The target is large ribosomal subunit protein uL23 from Bacteroidota.

Target sequence: MSTLKKPIVTEKATGLNEKGQYVFEVERTANKVQIKKEIEQIYGVTVTGISTIRTNGKLKSKSTKTGQVTGRRPHGKKAVVTVKEGDVIDFYNGI

Starting minibinder: SEYREDLAILRMLLRLARRYIGSPVGRKVMRNIRRTVMRLIRLRGVRSRRMRRLIRMIMRLIRAQ

Co-folded model of the target and the binder:
Amino acid sequence: MSTLKKPIVTEKATGLNEKGQYVFEVERTANKVQIKKEIEQIYGVTVTGISTIRTNGKLKSKSTKTGQVTGRRPHGKKAVVTVKEGDVIDFYNGI
Amino acid sequence: SEYREDLAILRMLLRLARRYIGSPVGRKVMRNIRRTVMRLIRLRGVRSRRMRRLIRMIMRLIRAQ
């Protein structure tokens, strides 16, 4: 029943973290109210802002040999969550 | 992989420590960072020289707070 999947801890995402912004993979159907509630409940932080981004697989450059089109990666949604200054999300919480 | 994710998290924590040392919220930030680092060590251990170096750098900043 959770709309929150997992945090995204790529090297690009770490630049956002020093600004109090964290990226999470969320359910496609998640709305900002649900995401905020779950993050505050799970991590004990105060959320001050949320942006959501649809993610699509991109079609790759196509080989001309057979005219084939490669498959698209599964659709997803990411949330960029801003927390109150001084709060830090603990990625090992609940493990 | 778990190892690469752990390194990314340690780098993030180091950046946070550097950014907030000496600030009005610095003690809160360092407390949160220390807790996360200790959980990582407990769960995964220190698996490489790179991990050990990052942890040492983070702890030095926490102590300087």

Every structure and binding effect here is computed rather than measured.

## Candidate 1: I9F/R15H

Each candidate is compared with its parent, the best design so far. In the starting binder, Ile9 rests against target Val9, Phe91 and Tyr92, while Arg15 only grazes Thr14, Gly15 and Glu18. If I9F/R15H were made, binding would probably be severely compromised.

His15 hydrogen-bonds to target Glu18, but binder Phe9 and Glu5 both lack contact with target Val9. Either edit could be responsible.

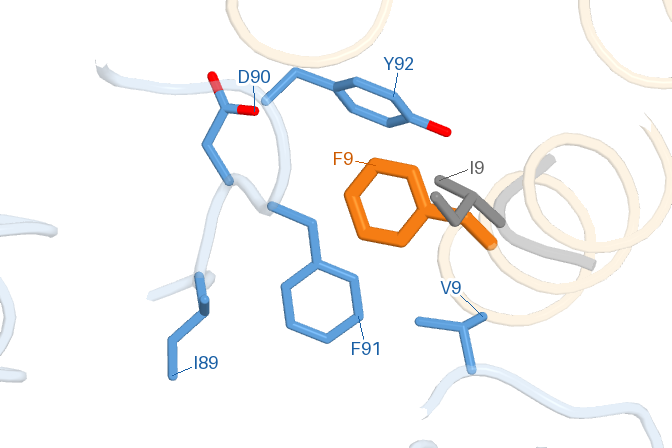
I9F near target Val9, Phe91 and Tyr92, with the old side chain gray, the new one orange and target residues blue. In every panel, a dashed line is a polar contact in that particular model; the text counts only contacts that most of the models share.

## Candidate 2: L16D/Y20F

Binder Leu16 touches target Glu18 and Val88, and Tyr20 lies against Glu85. With L16D/Y20F, the binder may well bind far less avidly.

No reliable bound arrangement emerges. Aspartate plausibly removes nonpolar contact and repels target Glu18, although the lost tyrosine hydroxyl may also matter.

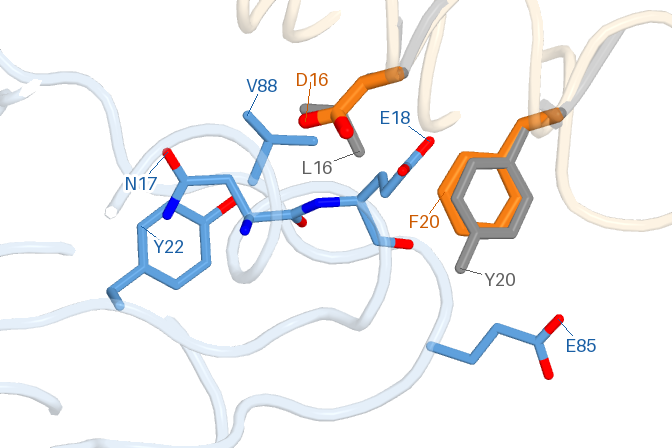
L16D/Y20F overlaid on the parent's pose, near target Glu18, Glu85 and Val88.

## Candidate 3: M12F/T36I

Met12, on the binder's first helix, contacts target Thr14, Asn17 and Phe91. Thr36, on the second, hydrogen-bonds to target Asp90 and touches Tyr92. Predicted affinity for the M12F/T36I variant goes up, and it becomes the parent.

Phe12 adds target Glu18, Tyr22 and Val88 to methionine's partners, while Ile36 gives up the hydrogen bond and reaches Val88. Broader nonpolar contact may explain the gain, but neither edit can be credited alone.

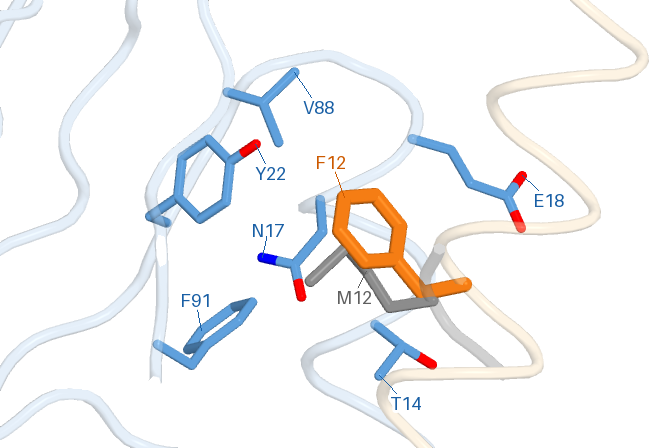
M12F among target Asn17, Tyr22, Val88 and Phe91.

## Candidate 4: A8S/V25L

Binder Ala8 scarcely reaches target Thr14, and Val25 sits against Glu85 and Gly86. Carrying A8S/V25L, the binder is predicted to improve on its parent, and both edits are kept.

Ser8 hydrogen-bonds to target Glu11. Leu25 touches only target Glu85, which now also hydrogen-bonds to binder Tyr20. Either new bond could contribute.

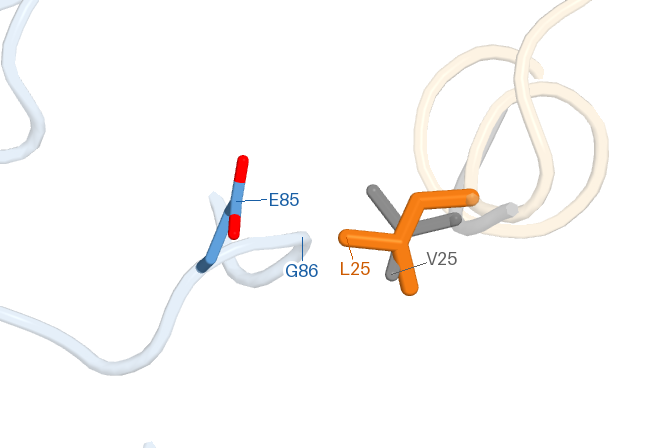
V25L beside target Glu85 and Gly86.

## Candidate 5: S8A/R15K

In this parent, Ser8 bonds to target Glu11 and Arg15 forms a salt bridge with Glu18. With S8A/R15K in place, the modelled binder appears to underperform the parent.

Lys15 preserves the salt bridge, whereas Ala8 hardly meets the target. The lost serine bond is a likely cause, though a cost from lysine cannot be excluded.

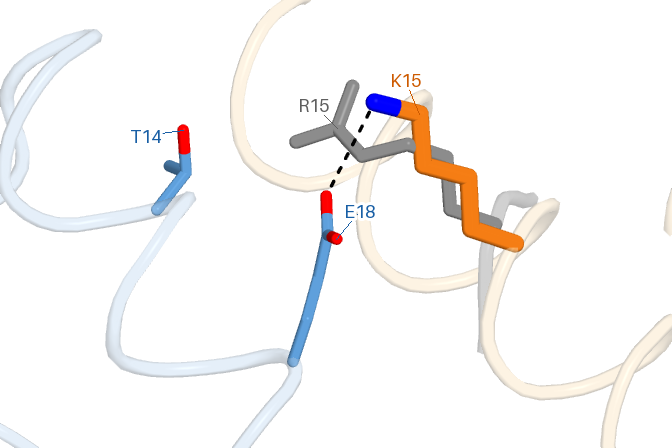
R15K beside target Thr14 and Glu18.

## Candidate 6: S8L

Leucine replaces binder Ser8, removing the hydroxyl that bonds to target Glu11. The computed verdict on S8L is an improved binder, which becomes the parent.

Leu8 lies across target Val9, Thr10 and Glu11. Since this edit stands alone, we can infer that covering this stretch with a larger nonpolar side chain is worth more than the hydrogen bond, for which water competes.

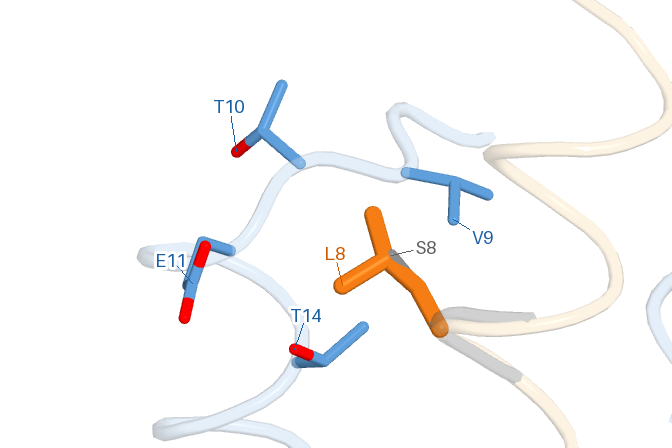
S8L alongside target Val9, Thr10 and Glu11.

## Candidate 7: R15E/R39Y

Binder Arg15 pairs with target Glu18, while Arg39 pairs with Asp90 and leans on Tyr92. If R15E/R39Y were made, binding would probably suffer greatly.

The complex cannot be modelled with confidence. Both edits remove a positive partner for an acidic target residue, and Glu15 may add repulsion.

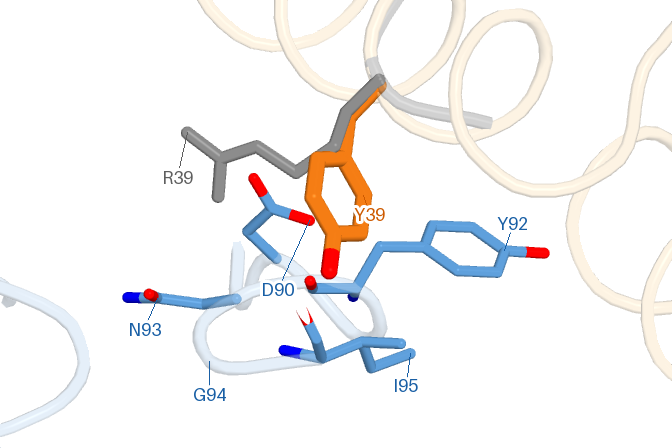
R39Y overlaid on the parent's pose, near target Asp90 and Tyr92.

## Candidate 8: L43Y

Leu43, on the binder's second helix, contacts target Tyr92 and Ile95. With L43Y, the binder may well hold the target much less tightly.

Tyr43 retains Ile95 but loses Tyr92, and binder Tyr20 parts from target Glu85. The larger ring may fit poorly enough to shift the binder elsewhere along the interface.

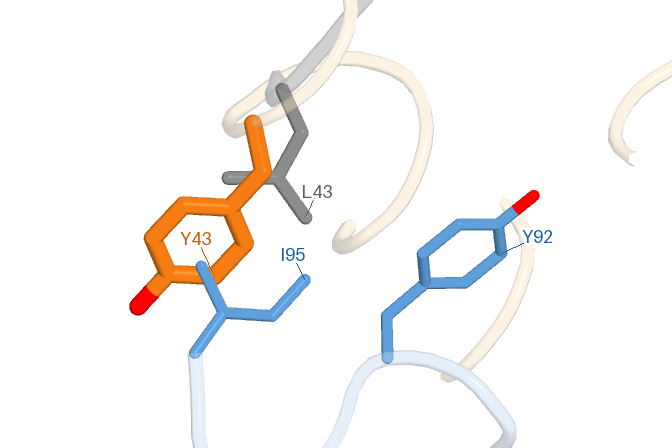
L43Y beside target Tyr92 and Ile95.

## Candidate 9: D6F

Binder Asp6 sits against target Tyr92 and hydrogen-bonds to it. Predicted affinity for the D6F variant drops sharply.

The new contacts are too uncertain to describe. Phenylalanine adds bulk and cannot replace the hydrogen bond, which suggests that Tyr92 needs a small polar partner here.

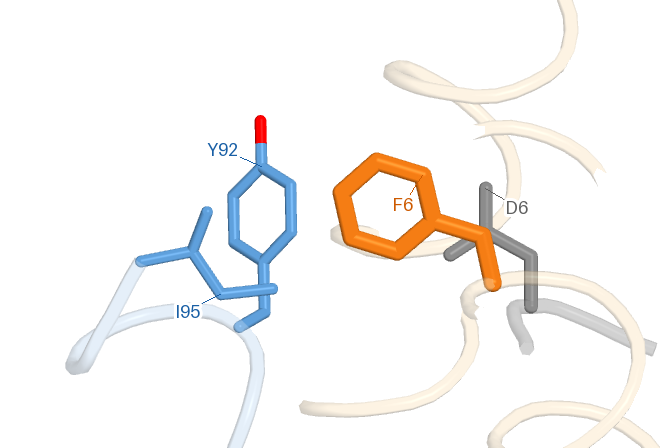
D6F near target Tyr92 and Ile95.

## Candidate 10: I9F/K28N

Binder Ile9 touches target Val9, Phe91 and Tyr92, while Lys28 touches Gly86 and forms a salt bridge with Asp87. Carrying I9F/K28N, the binder is expected to bind less well than its parent.

Asn28 trades the salt bridge for a hydrogen bond to the Gly86 backbone. Phe9 loses target Val9, and binder Phe12 and Arg19 lose packing against target Phe91 and Glu18, respectively. This pair alone cannot apportion the cost.

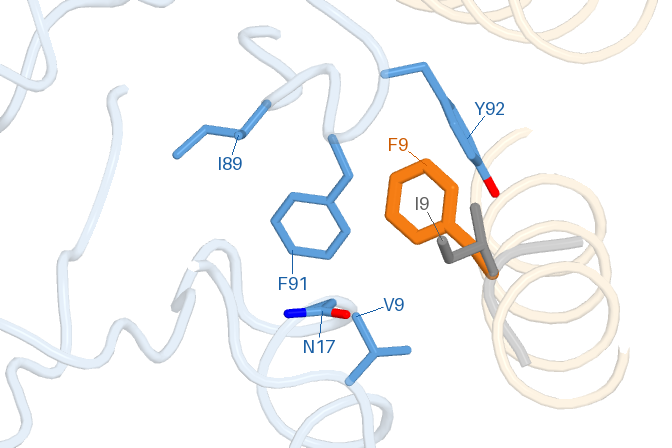
I9F among target Val9, Phe91 and Tyr92.

## Candidate 11: I9F

Now only binder Ile9 changes, at its site against target Val9, Phe91 and Tyr92. With I9F in place, the binder is predicted to fall short of the parent.

The same losses at target Val9, Phe91 and Glu18 recur, so they do not require K28N. The rigid ring probably disturbs its neighbours where branched isoleucine fits.

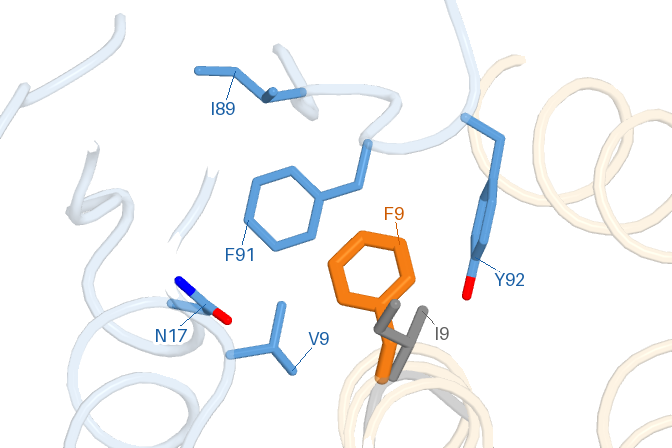
I9F near target Val9, Asn17, Phe91 and Tyr92.

## Candidate 12: D6W/F12H

Binder Asp6 bonds to target Tyr92, and Phe12 spans Asn17, Glu18, Tyr22, Val88 and Phe91. For D6W/F12H, the predicted verdict is a badly impaired binder.

No dependable placement is found. Tryptophan may repeat the problem of D6F, and polar histidine may suit the largely nonpolar site of Phe12 poorly.

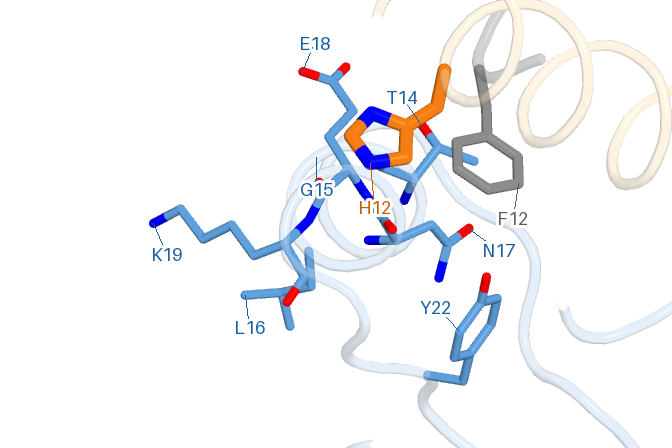
F12H overlaid on the parent's pose, near target Asn17, Glu18 and Tyr22.

## Candidate 13: I9F/N32V

Binder Ile9 contacts target Val9, Phe91 and Tyr92, while Asn32 hydrogen-bonds to the Gly86 backbone and touches Val88. If I9F/N32V were made, binding would probably be much weaker.

Phe9 again loses Val9, Val32 touches only target Asp90, and binder Phe12 loses Val88 and Phe91. The drop exceeds that of I9F alone, suggesting that the backbone bond, which valine's side chain cannot make, helps seat the binder.

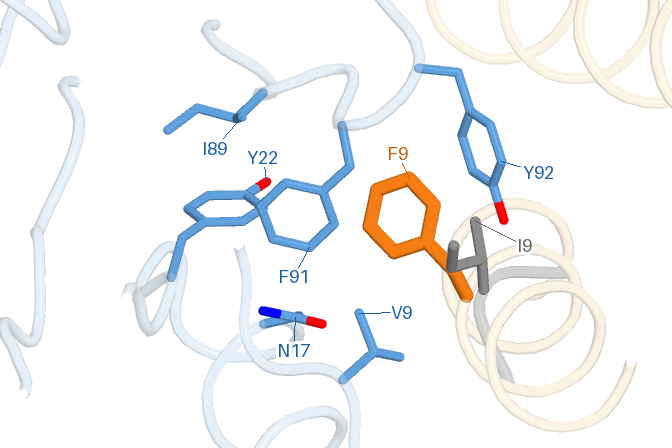
I9F with target Val9, Tyr22, Phe91 and Tyr92.

## Candidate 14: F12M/I36T

These edits restore two starting residues. Binder Phe12 has target Tyr22, Val88 and Phe91 among its partners, and Ile36 touches Val88, Asp90 and Tyr92. With F12M/I36T, the binder may well bind about as before, and the parent is retained.

Met12 reaches only target Thr14 and Asn17, and Thr36 loses Val88. The contacts do not explain why this costs so little. The earlier benefit of M12F/T36I may depend on the surrounding sequence.

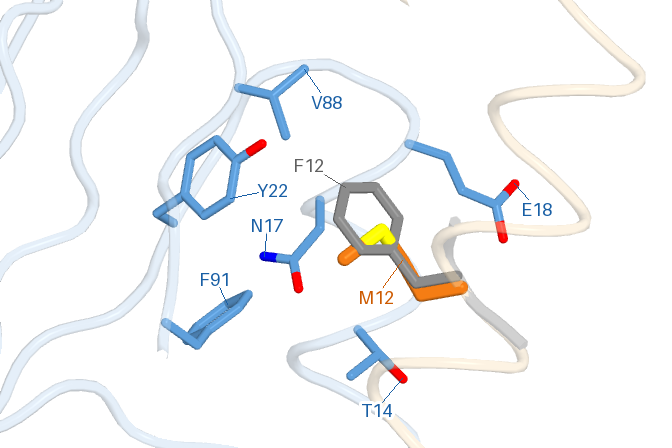
F12M among target Thr14, Asn17, Val88 and Phe91.

## Candidate 15: D6M/L8S

Binder Asp6 bonds to target Tyr92, and Leu8 covers Val9, Thr10 and Glu11. Predicted affinity for the D6M/L8S variant falls steeply.

The bound geometry is uncertain. Serine undoes a favorable edit, and methionine presumably forfeits the Tyr92 bond, so both may contribute.

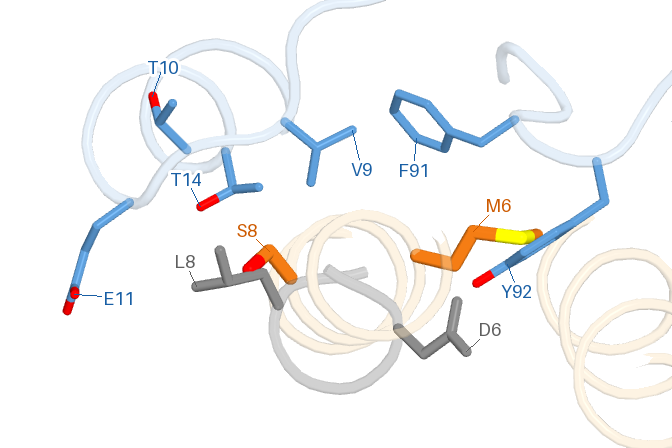
D6M/L8S overlaid on the parent's pose, near target Val9, Glu11 and Tyr92.

## Candidate 16: I9F/L43W

Binder Ile9 meets target Val9, Phe91 and Tyr92, and Leu43 meets Tyr92 and Ile95. With I9F/L43W in place, the modelled binder appears to trail the parent by far.

Phe9 brings its familiar losses, and Trp43, like tyrosine earlier, keeps only target Ile95. Large aromatics seem ill suited to both positions.

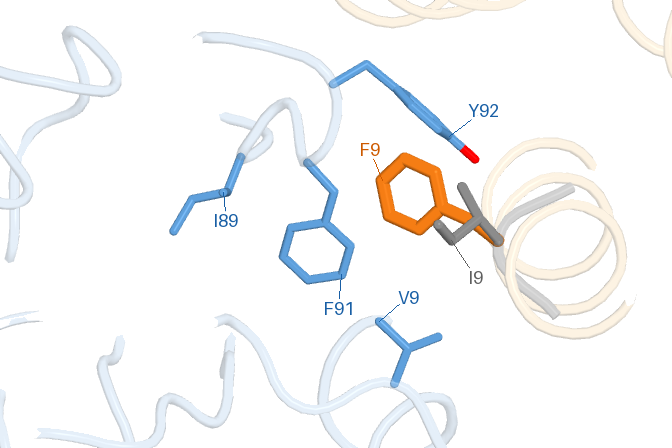
I9F beside target Val9, Phe91 and Tyr92.

## What the target wants

The best design is candidate 6, which differs from the start by A8L/M12F/V25L/T36I. It is predicted to bind far better, with a confidently modelled interface.

Final sequence: SEYREDLLILRFLLRLARRYIGSPLGRKVMRNIRRIVMRLIRLRGVRSRRMRRLIRMIMRLIRAQ

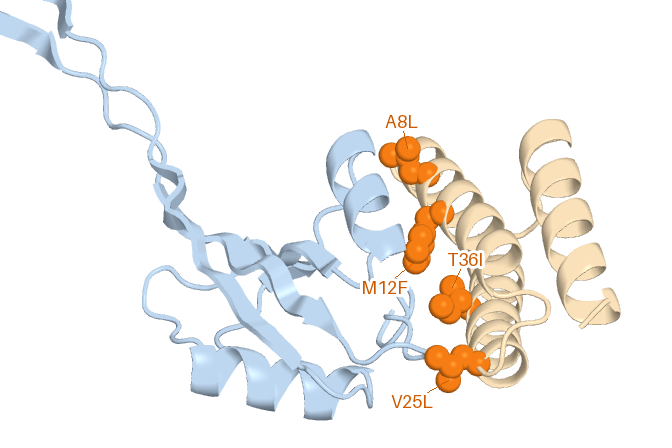
The final complex, with the target pale blue, the binder pale orange and side chains that differ from the start as orange spheres.

The predictions favor two binder helices that cover the target's loop from Glu85 to Ile95, with the first also reaching Val9 to Glu18. They prefer aliphatic side chains at three binder positions: Leu8 over target Val9 to Glu11, Ile9 against Val9, Phe91 and Tyr92, and Leu43 against Tyr92 and Ile95. Binder Phe12 and Ile36 suit the surface around target Val88, although methionine and threonine together do about as well in the final background. Leu25 is never tested alone.

Among polar contacts, the predictions favor binder Asp6 bonding to target Tyr92 and Asn32 to the Gly86 backbone. The best design also pairs binder Arg15, Lys28 and Arg39 with target Glu18, Asp87 and Asp90, though no candidate isolates these salt bridges.

The predictions argue against large nonpolar residues at binder position 6, phenylalanine at 9 and bulky aromatics at 43. On the weaker evidence of paired edits, they also discourage acidic residues at 15 and 16, close to target Glu18.